The target is a carrier domain-containing protein from Desulfovibrionaceae. Its site is a mostly helical surface where acidic side chains surround nonpolar patches, and the binder is a nanobody. All structures and outcomes here are computed, so they are plausible predictions that no measurement has confirmed.

Target sequence: MDSLEIMDGVRGIVADIFECDPGTLSAETRLMTDLPCESIDLLEIGARLGQTFRVPVDDEAAFLRSLRYHVSCGGDPEAVIRREYPHLPPERVKALALSLADPDAAPQLCLGDIAAYIRAALPSA

Starting nanobody: EVQLVESGGGLVQPGGSLRLSCAASGFNFRYSIMYWVRQAPGKGLEWVATILQFGSGTYYVDSVKGRFTISRDNAKKSLYLQMNSLRAEDTAVYYCARLLSARARRRLGLPGLGYRGQGTLVTVSS

Predicted complex (target, then binder):
Amino acid sequence: MDSLEIMDGVRGIVADIFECDPGTLSAETRLMTDLPCESIDLLEIGARLGQTFRVPVDDEAAFLRSLRYHVSCGGDPEAVIRREYPHLPPERVKALALSLADPDAAPQLCLGDIAAYIRAALPSA
Amino acid sequence: EVQLVESGGGLVQPGGSLRLSCAASGFNFRYSIMYWVRQAPGKGLEWVATILQFGSGTYYVDSVKGRFTISRDNAKKSLYLQMNSLRAEDTAVYYCARLLSARARRRLGLPGLGYRGQGTLVTVSS
């Protein structure tokens, strides 16, 4: 399964739950700021992802639930994020580290992060 | 506006076959979980079969396993139920339905079926 298929599945699940046009969603869409996402919505997203892609979905990893906590407790933010979220690409890790330098930064979770988790959980084609 | 239109019902003898269709519009069909329910005369609604988004999995009530097949054509926005080896107890009005998210259920104030059509009658009698 390639990256476009994974992203299309993630986008479609989110669009169905939030009753929006999947064409308005992208890898950069922020679930917690661009959509009215609540805890119940994340639970439903996780369940549908697991069913659709047939992978176990760990909410802590898939939705970066403890991202701010880990960065606040560790030394080098980039190293911490890479250690705790090994599914994320290097450029995304760098971007997160830069964003979280601001202690008041908004929630960072985006659809691309979820797609990266699914990609890492899937076996190679 | 969400619409679901069932068709394909009719009168059939025991052991016969029918194929039900459901034309969907007004929502992201390919991304939706869809299912069939039925209501026998004088009875409540019974869940029959579910097909996950993209067609990634199917589930059936025990009484229809091996006889009924749920399928979807996402390009045509159509849901199907192939019914084989029909029995008198399969007599019912069959409805297709879209599974609602918790967010949608709170908005509408109702649990359950969400959007469903008018139904199509299947009568199995000798």

Numbering is sequential along each chain, without an antibody scheme. Initially, CDR1 lies near target Asp8 and Asp16, CDR2 near target Thr52, and CDR3 near target Ile17 and several carboxylates. Each step mutates the template, the best nanobody so far.

## Step 1: Y31E, R98S

Binder Tyr31 hydrogen-bonds to target Asp8 and rests against Gly12 and Pro22, while binder Arg98 forms a salt bridge with target Asp16. With Y31E and R98S, the design ranks far lower. No reliable binding arrangement emerges; a more negative binder may suit this acidic surface poorly.

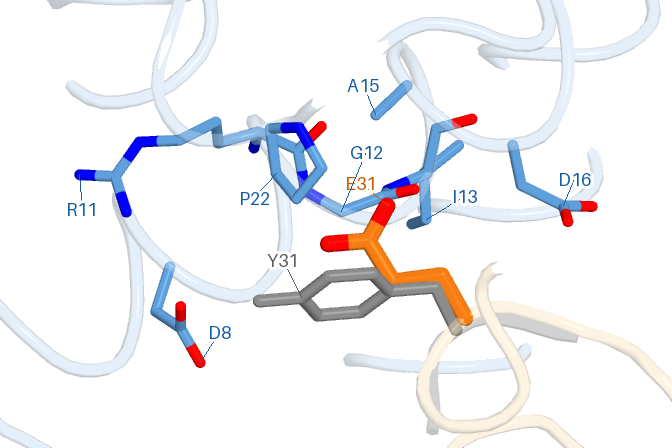
Y31E overlaid on the template's pose near target Asp8, Gly12 and Pro22, with the old side chain gray, the new orange and target residues blue. Here and below, any dashes link polar atoms that lie close in one sampled model; only those that persist from model to model count as bonds in the text.

## Step 2: Q53T, S56D, L108R

Binder Gln53 hydrogen-bonds to target Thr52, the binder's Ser56 backbone bonds to target Arg54, and binder Leu108 has no stable contact. Predicted affinity decreases when all three change. The nanobody's placement becomes uncertain, and no single mutation can be blamed.

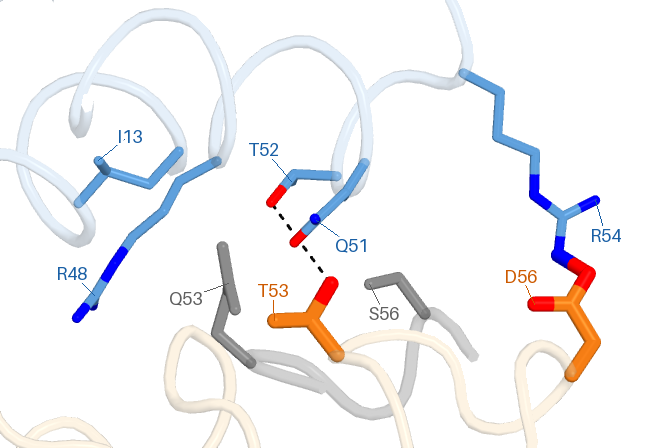
Q53T and S56D near target Ile13, Thr52 and Arg54.

## Step 3: I33F

I33F enlarges a CDR1 side chain that lies against target Arg48. The ranking is essentially unchanged, and the mutation is not kept. Phe33 also reaches target Gln51, but lost hydrogen bonds to target Asp8 and Thr52 may offset the gains.

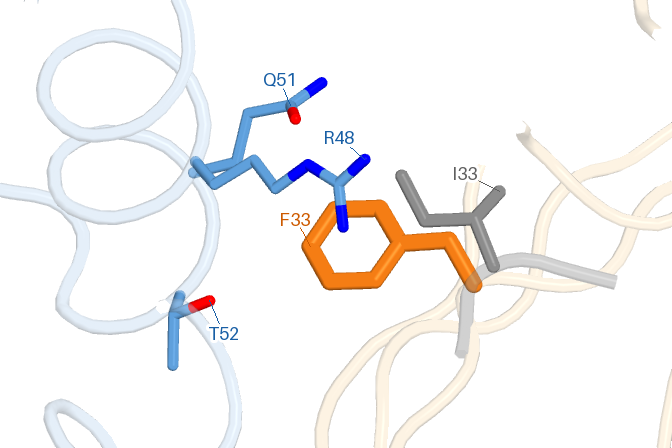
I33F beside target Arg48, Gln51 and Thr52.

## Step 4: S56D

S56D alone alters the CDR2 serine whose backbone bonds to target Arg54. Predicted affinity stays about level, so the template stands. Asp56 makes no lasting contact, suggesting that the bond is dispensable and that the decrease in step 2 involves Q53T or L108R.

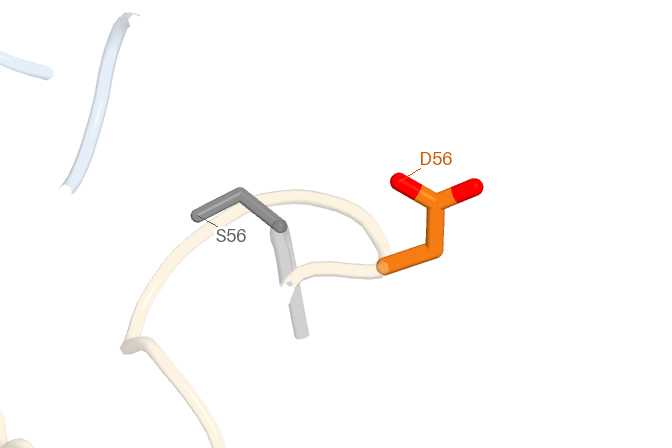
S56D, with the old binder overlaid on the new pose.

## Step 5: R107V

R107V replaces a CDR3 arginine paired with target Glu19. The variant ranks about the same and is set aside. Val107 has no regular partner, but binder Arg98 takes up a salt bridge to Glu19, probably compensating.

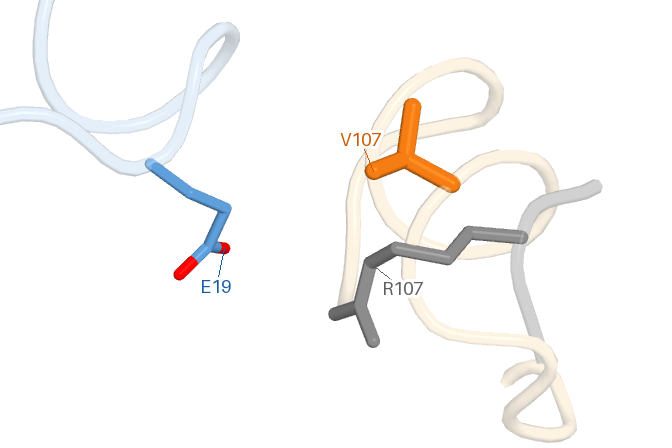
R107V near target Glu19.

## Step 6: Q53E

Q53E turns the amide that bonds to target Thr52 into a carboxylate. Predicted affinity decreases sharply, and no dependable pose remains. Since the shape hardly changes, the likely cause is a negative charge close to the target's nonpolar Ile13.

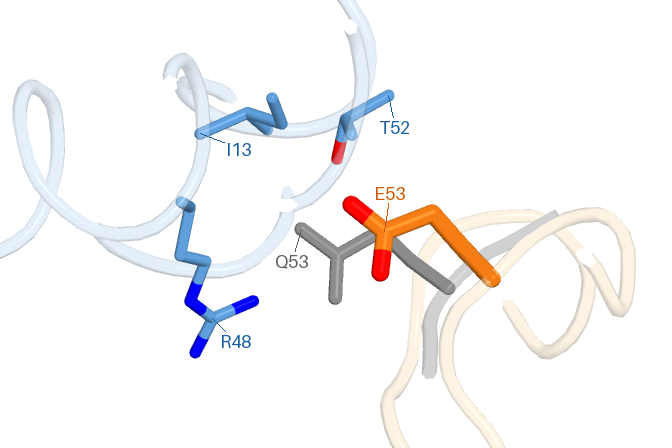
Q53E overlaid on the template's pose near target Ile13, Arg48 and Thr52.

## Step 7: I33F, Q53L

I33F and Q53L change the residues touching target Arg48 and Thr52, respectively. The pair ranks higher and becomes the template. Phe33 spans target Arg48 and Gln51, while Leu53 nestles against target Ile13 and Thr52. Because I33F alone is neutral, the gain probably reflects leucine's hydrophobic fit, possibly aided by Phe33.

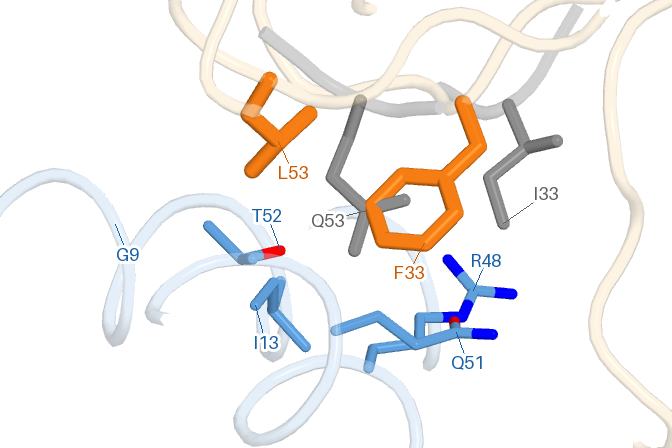
Q53L and I33F among target Ile13, Arg48, Gln51 and Thr52.

## Step 8: L53I, S101T

Binder Leu53 contacts target Ile13 and Thr52; in CDR3, Ser101 touches target Ile17 and hydrogen-bonds to its backbone. The double mutant ranks far lower and cannot be placed reliably. Both replacements branch next to the backbone, which may crowd either site.

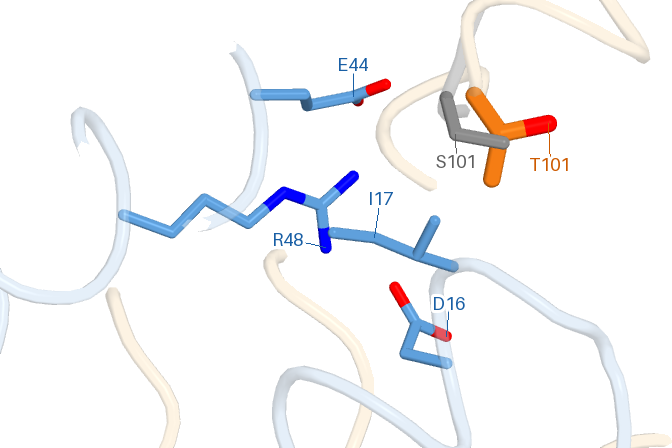
S101T near target Asp16, Ile17 and Glu44.

## Step 9: F33I, S56G, A104R

Binder Phe33 covers target Arg48 and Gln51, binder Ser56 bonds to target Arg54, and binder Ala104 grazes target Glu19. Mutating all three brings a large decrease in predicted affinity. Arg104 gains a salt bridge to Glu19, but Ile33 and Gly56 scarcely reach the target, losses that apparently outweigh it.

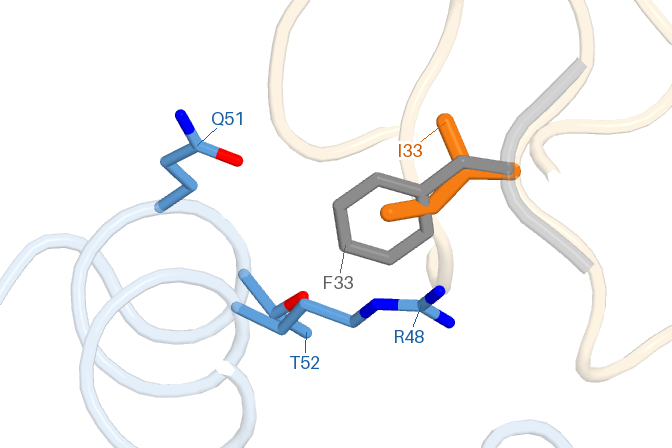
F33I beside target Arg48, Gln51 and Thr52.

## Step 10: G114D

G114D adds a carboxylate at a CDR3 position with no persistent target contact. Predicted affinity increases, and the mutation is carried forward. Asp114 also lacks a partner, while the salt bridge to target Asp16 and the hydrogen bond to target Ile17 disappear. The contacts do not explain the gain.

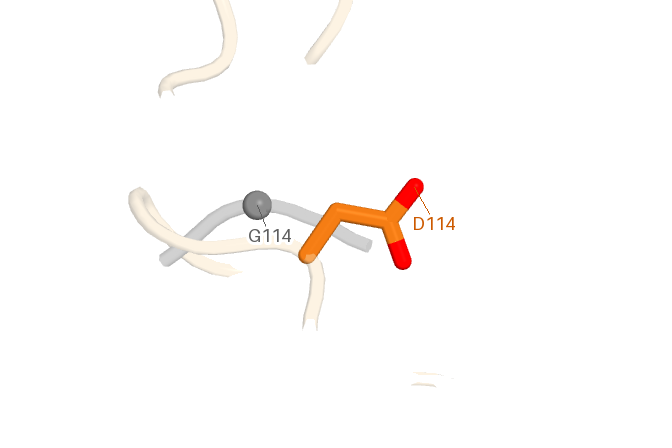
G114D in the binder.

## Step 11: F33I, L53Q, L113G

F33I and L53Q revert the residues lying against target Arg48, Gln51, Ile13 and Thr52, while L113G removes a noncontacting CDR3 side chain. The result ranks far lower. Hydrogen bonds to target Thr52 and Ile17 and the Asp16 salt bridge return, but packing on Ile13 and Gln51 is lost and may matter more.

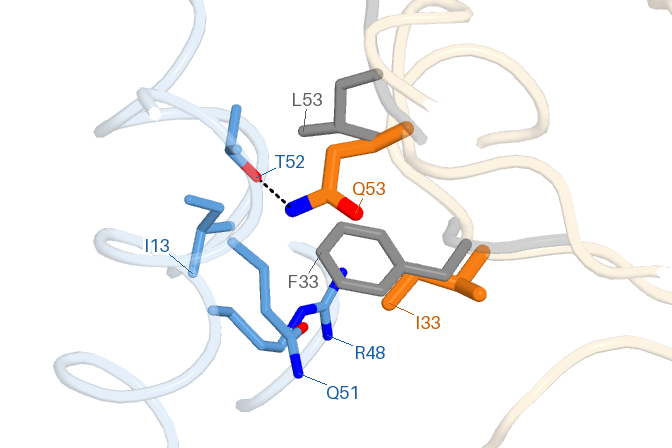
L53Q and F33I near target Ile13, Arg48, Gln51 and Thr52.

## Step 12: Y31R, S101Y, R107N

Binder Tyr31 meets target Asp8, Gly12 and Pro22; binder Ser101 and Arg107 meet target Ile17 and Glu19, respectively. Replacing them greatly decreases predicted affinity. The complex has no well-defined arrangement, perhaps because position 31 loses its ring or position 101 gains one.

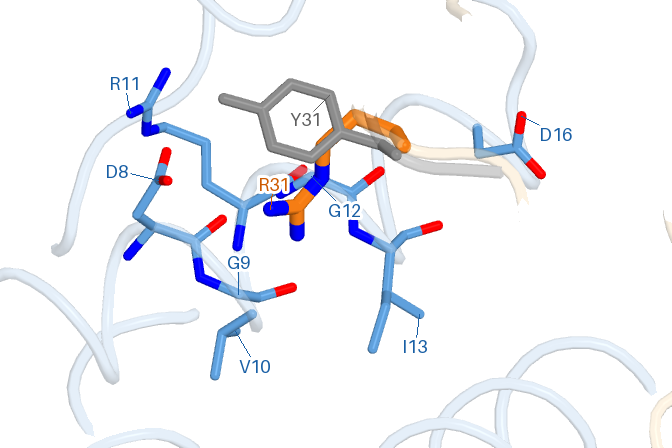
Y31R overlaid on the template's pose near target Asp8, Gly12 and Asp16.

## Step 13: N28W, L53Y, F54S

In CDR1, Asn28 bonds to the backbone of target Cys20; in CDR2, Leu53 and Phe54 together cover target Asp8, Gly9, Ile13 and Thr52. This variant ranks far lower. Trp28 finds target Asp21 and Pro22, but Tyr53 retains only Thr52 and Ser54 disengages. Weakened hydrophobic packing in CDR2 is a plausible cause.

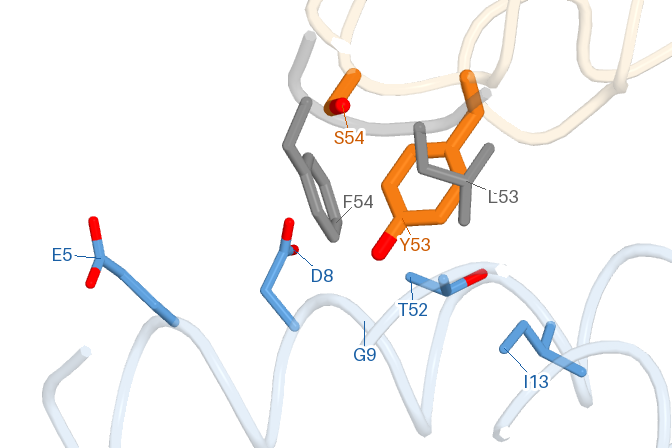
L53Y and F54S near target Asp8, Gly9, Ile13 and Thr52.

## Step 14: N28T, L53T, S56G

Binder Asn28 bonds to target Cys20, binder Leu53 touches target Ile13 and Thr52, and binder Ser56 bonds to target Thr52 and Arg54. Predicted affinity decreases steeply with these mutations. Thr28 loses contact, Gly56 keeps only the Arg54 bond, and Thr53 merely brushes Thr52, probably being too short to reach Ile13.

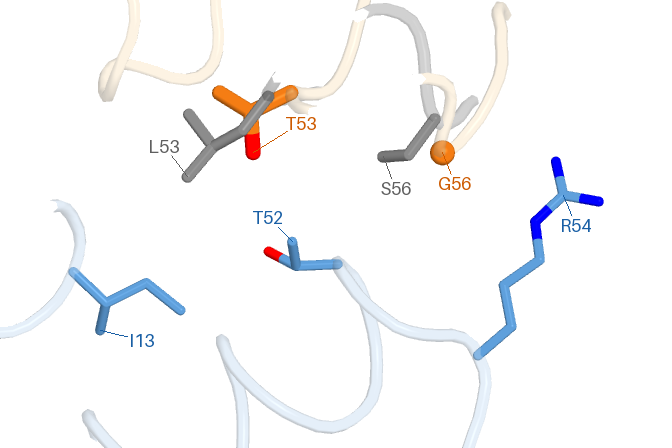
S56G and L53T near target Ile13, Thr52 and Arg54.

## Step 15: S101F

S101F puts an aromatic ring where a small CDR3 serine touches target Ile17. The design ranks far lower, with no trustworthy pose. Space here is probably tight, which also fits the threonine and tyrosine variants of steps 8 and 12.

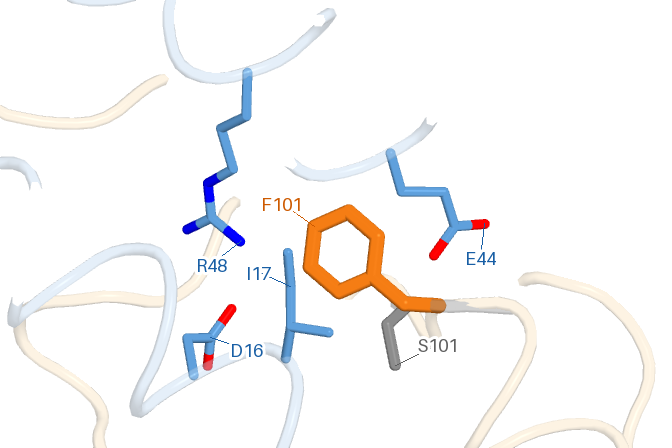
S101F among target Asp16, Ile17, Glu44 and Arg48.

## Step 16: L113G

L113G alone trims a CDR3 leucine that has no regular target partner. Predicted affinity decreases, though less than in step 11. Gly113 is likewise unengaged; polar contacts to target Asp16 and Ile17 return, but binder Phe33 leaves target Gln51. The leucine may support the loop's shape.

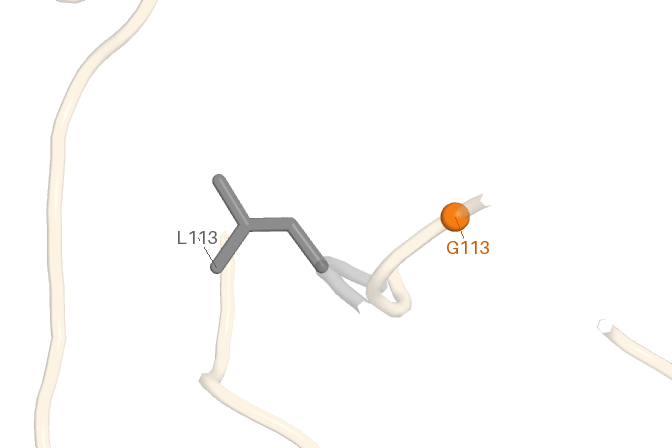
L113G, with the old binder overlaid on the new pose.

## Step 17: L52A, G57T, T58A

In CDR2, Leu52 leans on target Gln51, Gly57 skims target Arg54, and Thr58 has no stable contact. The triple mutant ranks higher and becomes the template. Ala52 touches target Thr52, Thr57 bonds to that residue's backbone and lies against Arg54, and the Ala58 backbone bonds to Arg54. Binder Tyr59 now engages target Gln51, although binder Ser32 loses its bond to target Asp16. Together, the mutations appear to seat CDR2 more closely against the helix end.

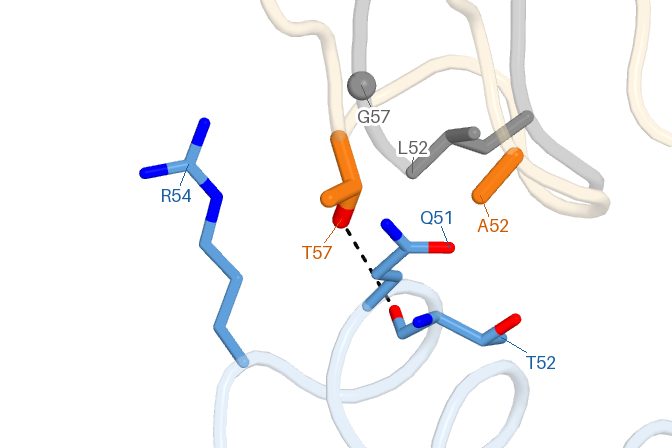
G57T and L52A beside target Gln51, Thr52 and Arg54.

## Step 18: S32F, A52T, R107T

Binder Ser32 lightly contacts target Asp16, binder Ala52 abuts target Thr52, and binder Arg107 pairs with target Glu19. A large decrease in predicted affinity follows their replacement, and the pose becomes uncertain. Added bulk at 32 or 52 is a likely cause, since an earlier template tolerates losing Arg107.

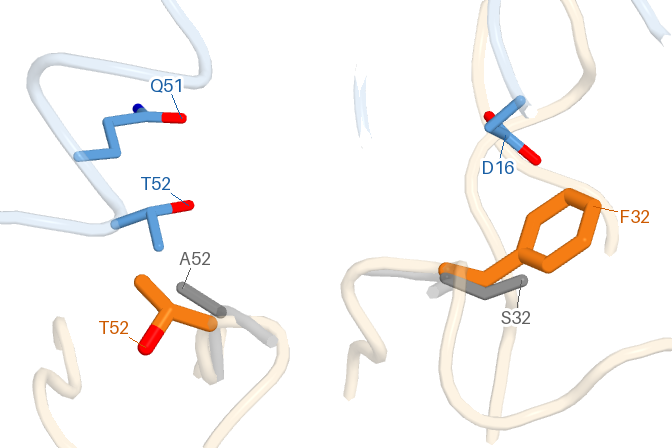
A52T and S32F overlaid on the template's pose near target Asp16, Gln51 and Thr52.

## What the predictions favor

The best design comes from step 17 and ranks far higher than the start. It carries I33F, L52A, Q53L, G57T, T58A and G114D.

Final nanobody: EVQLVESGGGLVQPGGSLRLSCAASGFNFRYSFMYWVRQAPGKGLEWVATIALFGSTAYYVDSVKGRFTISRDNAKKSLYLQMNSLRAEDTAVYYCARLLSARARRRLGLPGLDYRGQGTLVTVSS

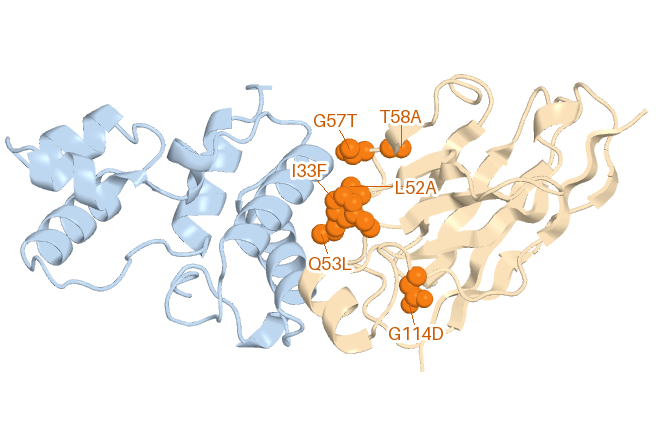
The final complex, with the target pale blue, the binder pale orange and side chains that differ from the start as orange spheres.

The predictions favor hydrophobic packing at the center of the interface: binder Leu53 on target Ile13, Phe54 on target Gly9 and Thr52, and Phe33 across target Arg48 and Gln51. Binder Ala52, Thr57 and Ala58 are favored as a group, with CDR2 forming backbone-mediated hydrogen bonds along target Gln51 to Arg54. Binder position 101 appears to need a small side chain against target Ile17.

Around this center, binder Arg30 and Tyr31 engage target Asp8, and binder Arg103 and Arg107 pair with target Asp41 and Glu19, although Arg107 appears replaceable. Binder Leu113 and Asp114 are preferred despite lacking steady contacts. The predictions argue against negative charge at 53, a bulky ring at 101 and glycine at 113, and, less directly, against giving up central packing for additional polar contacts.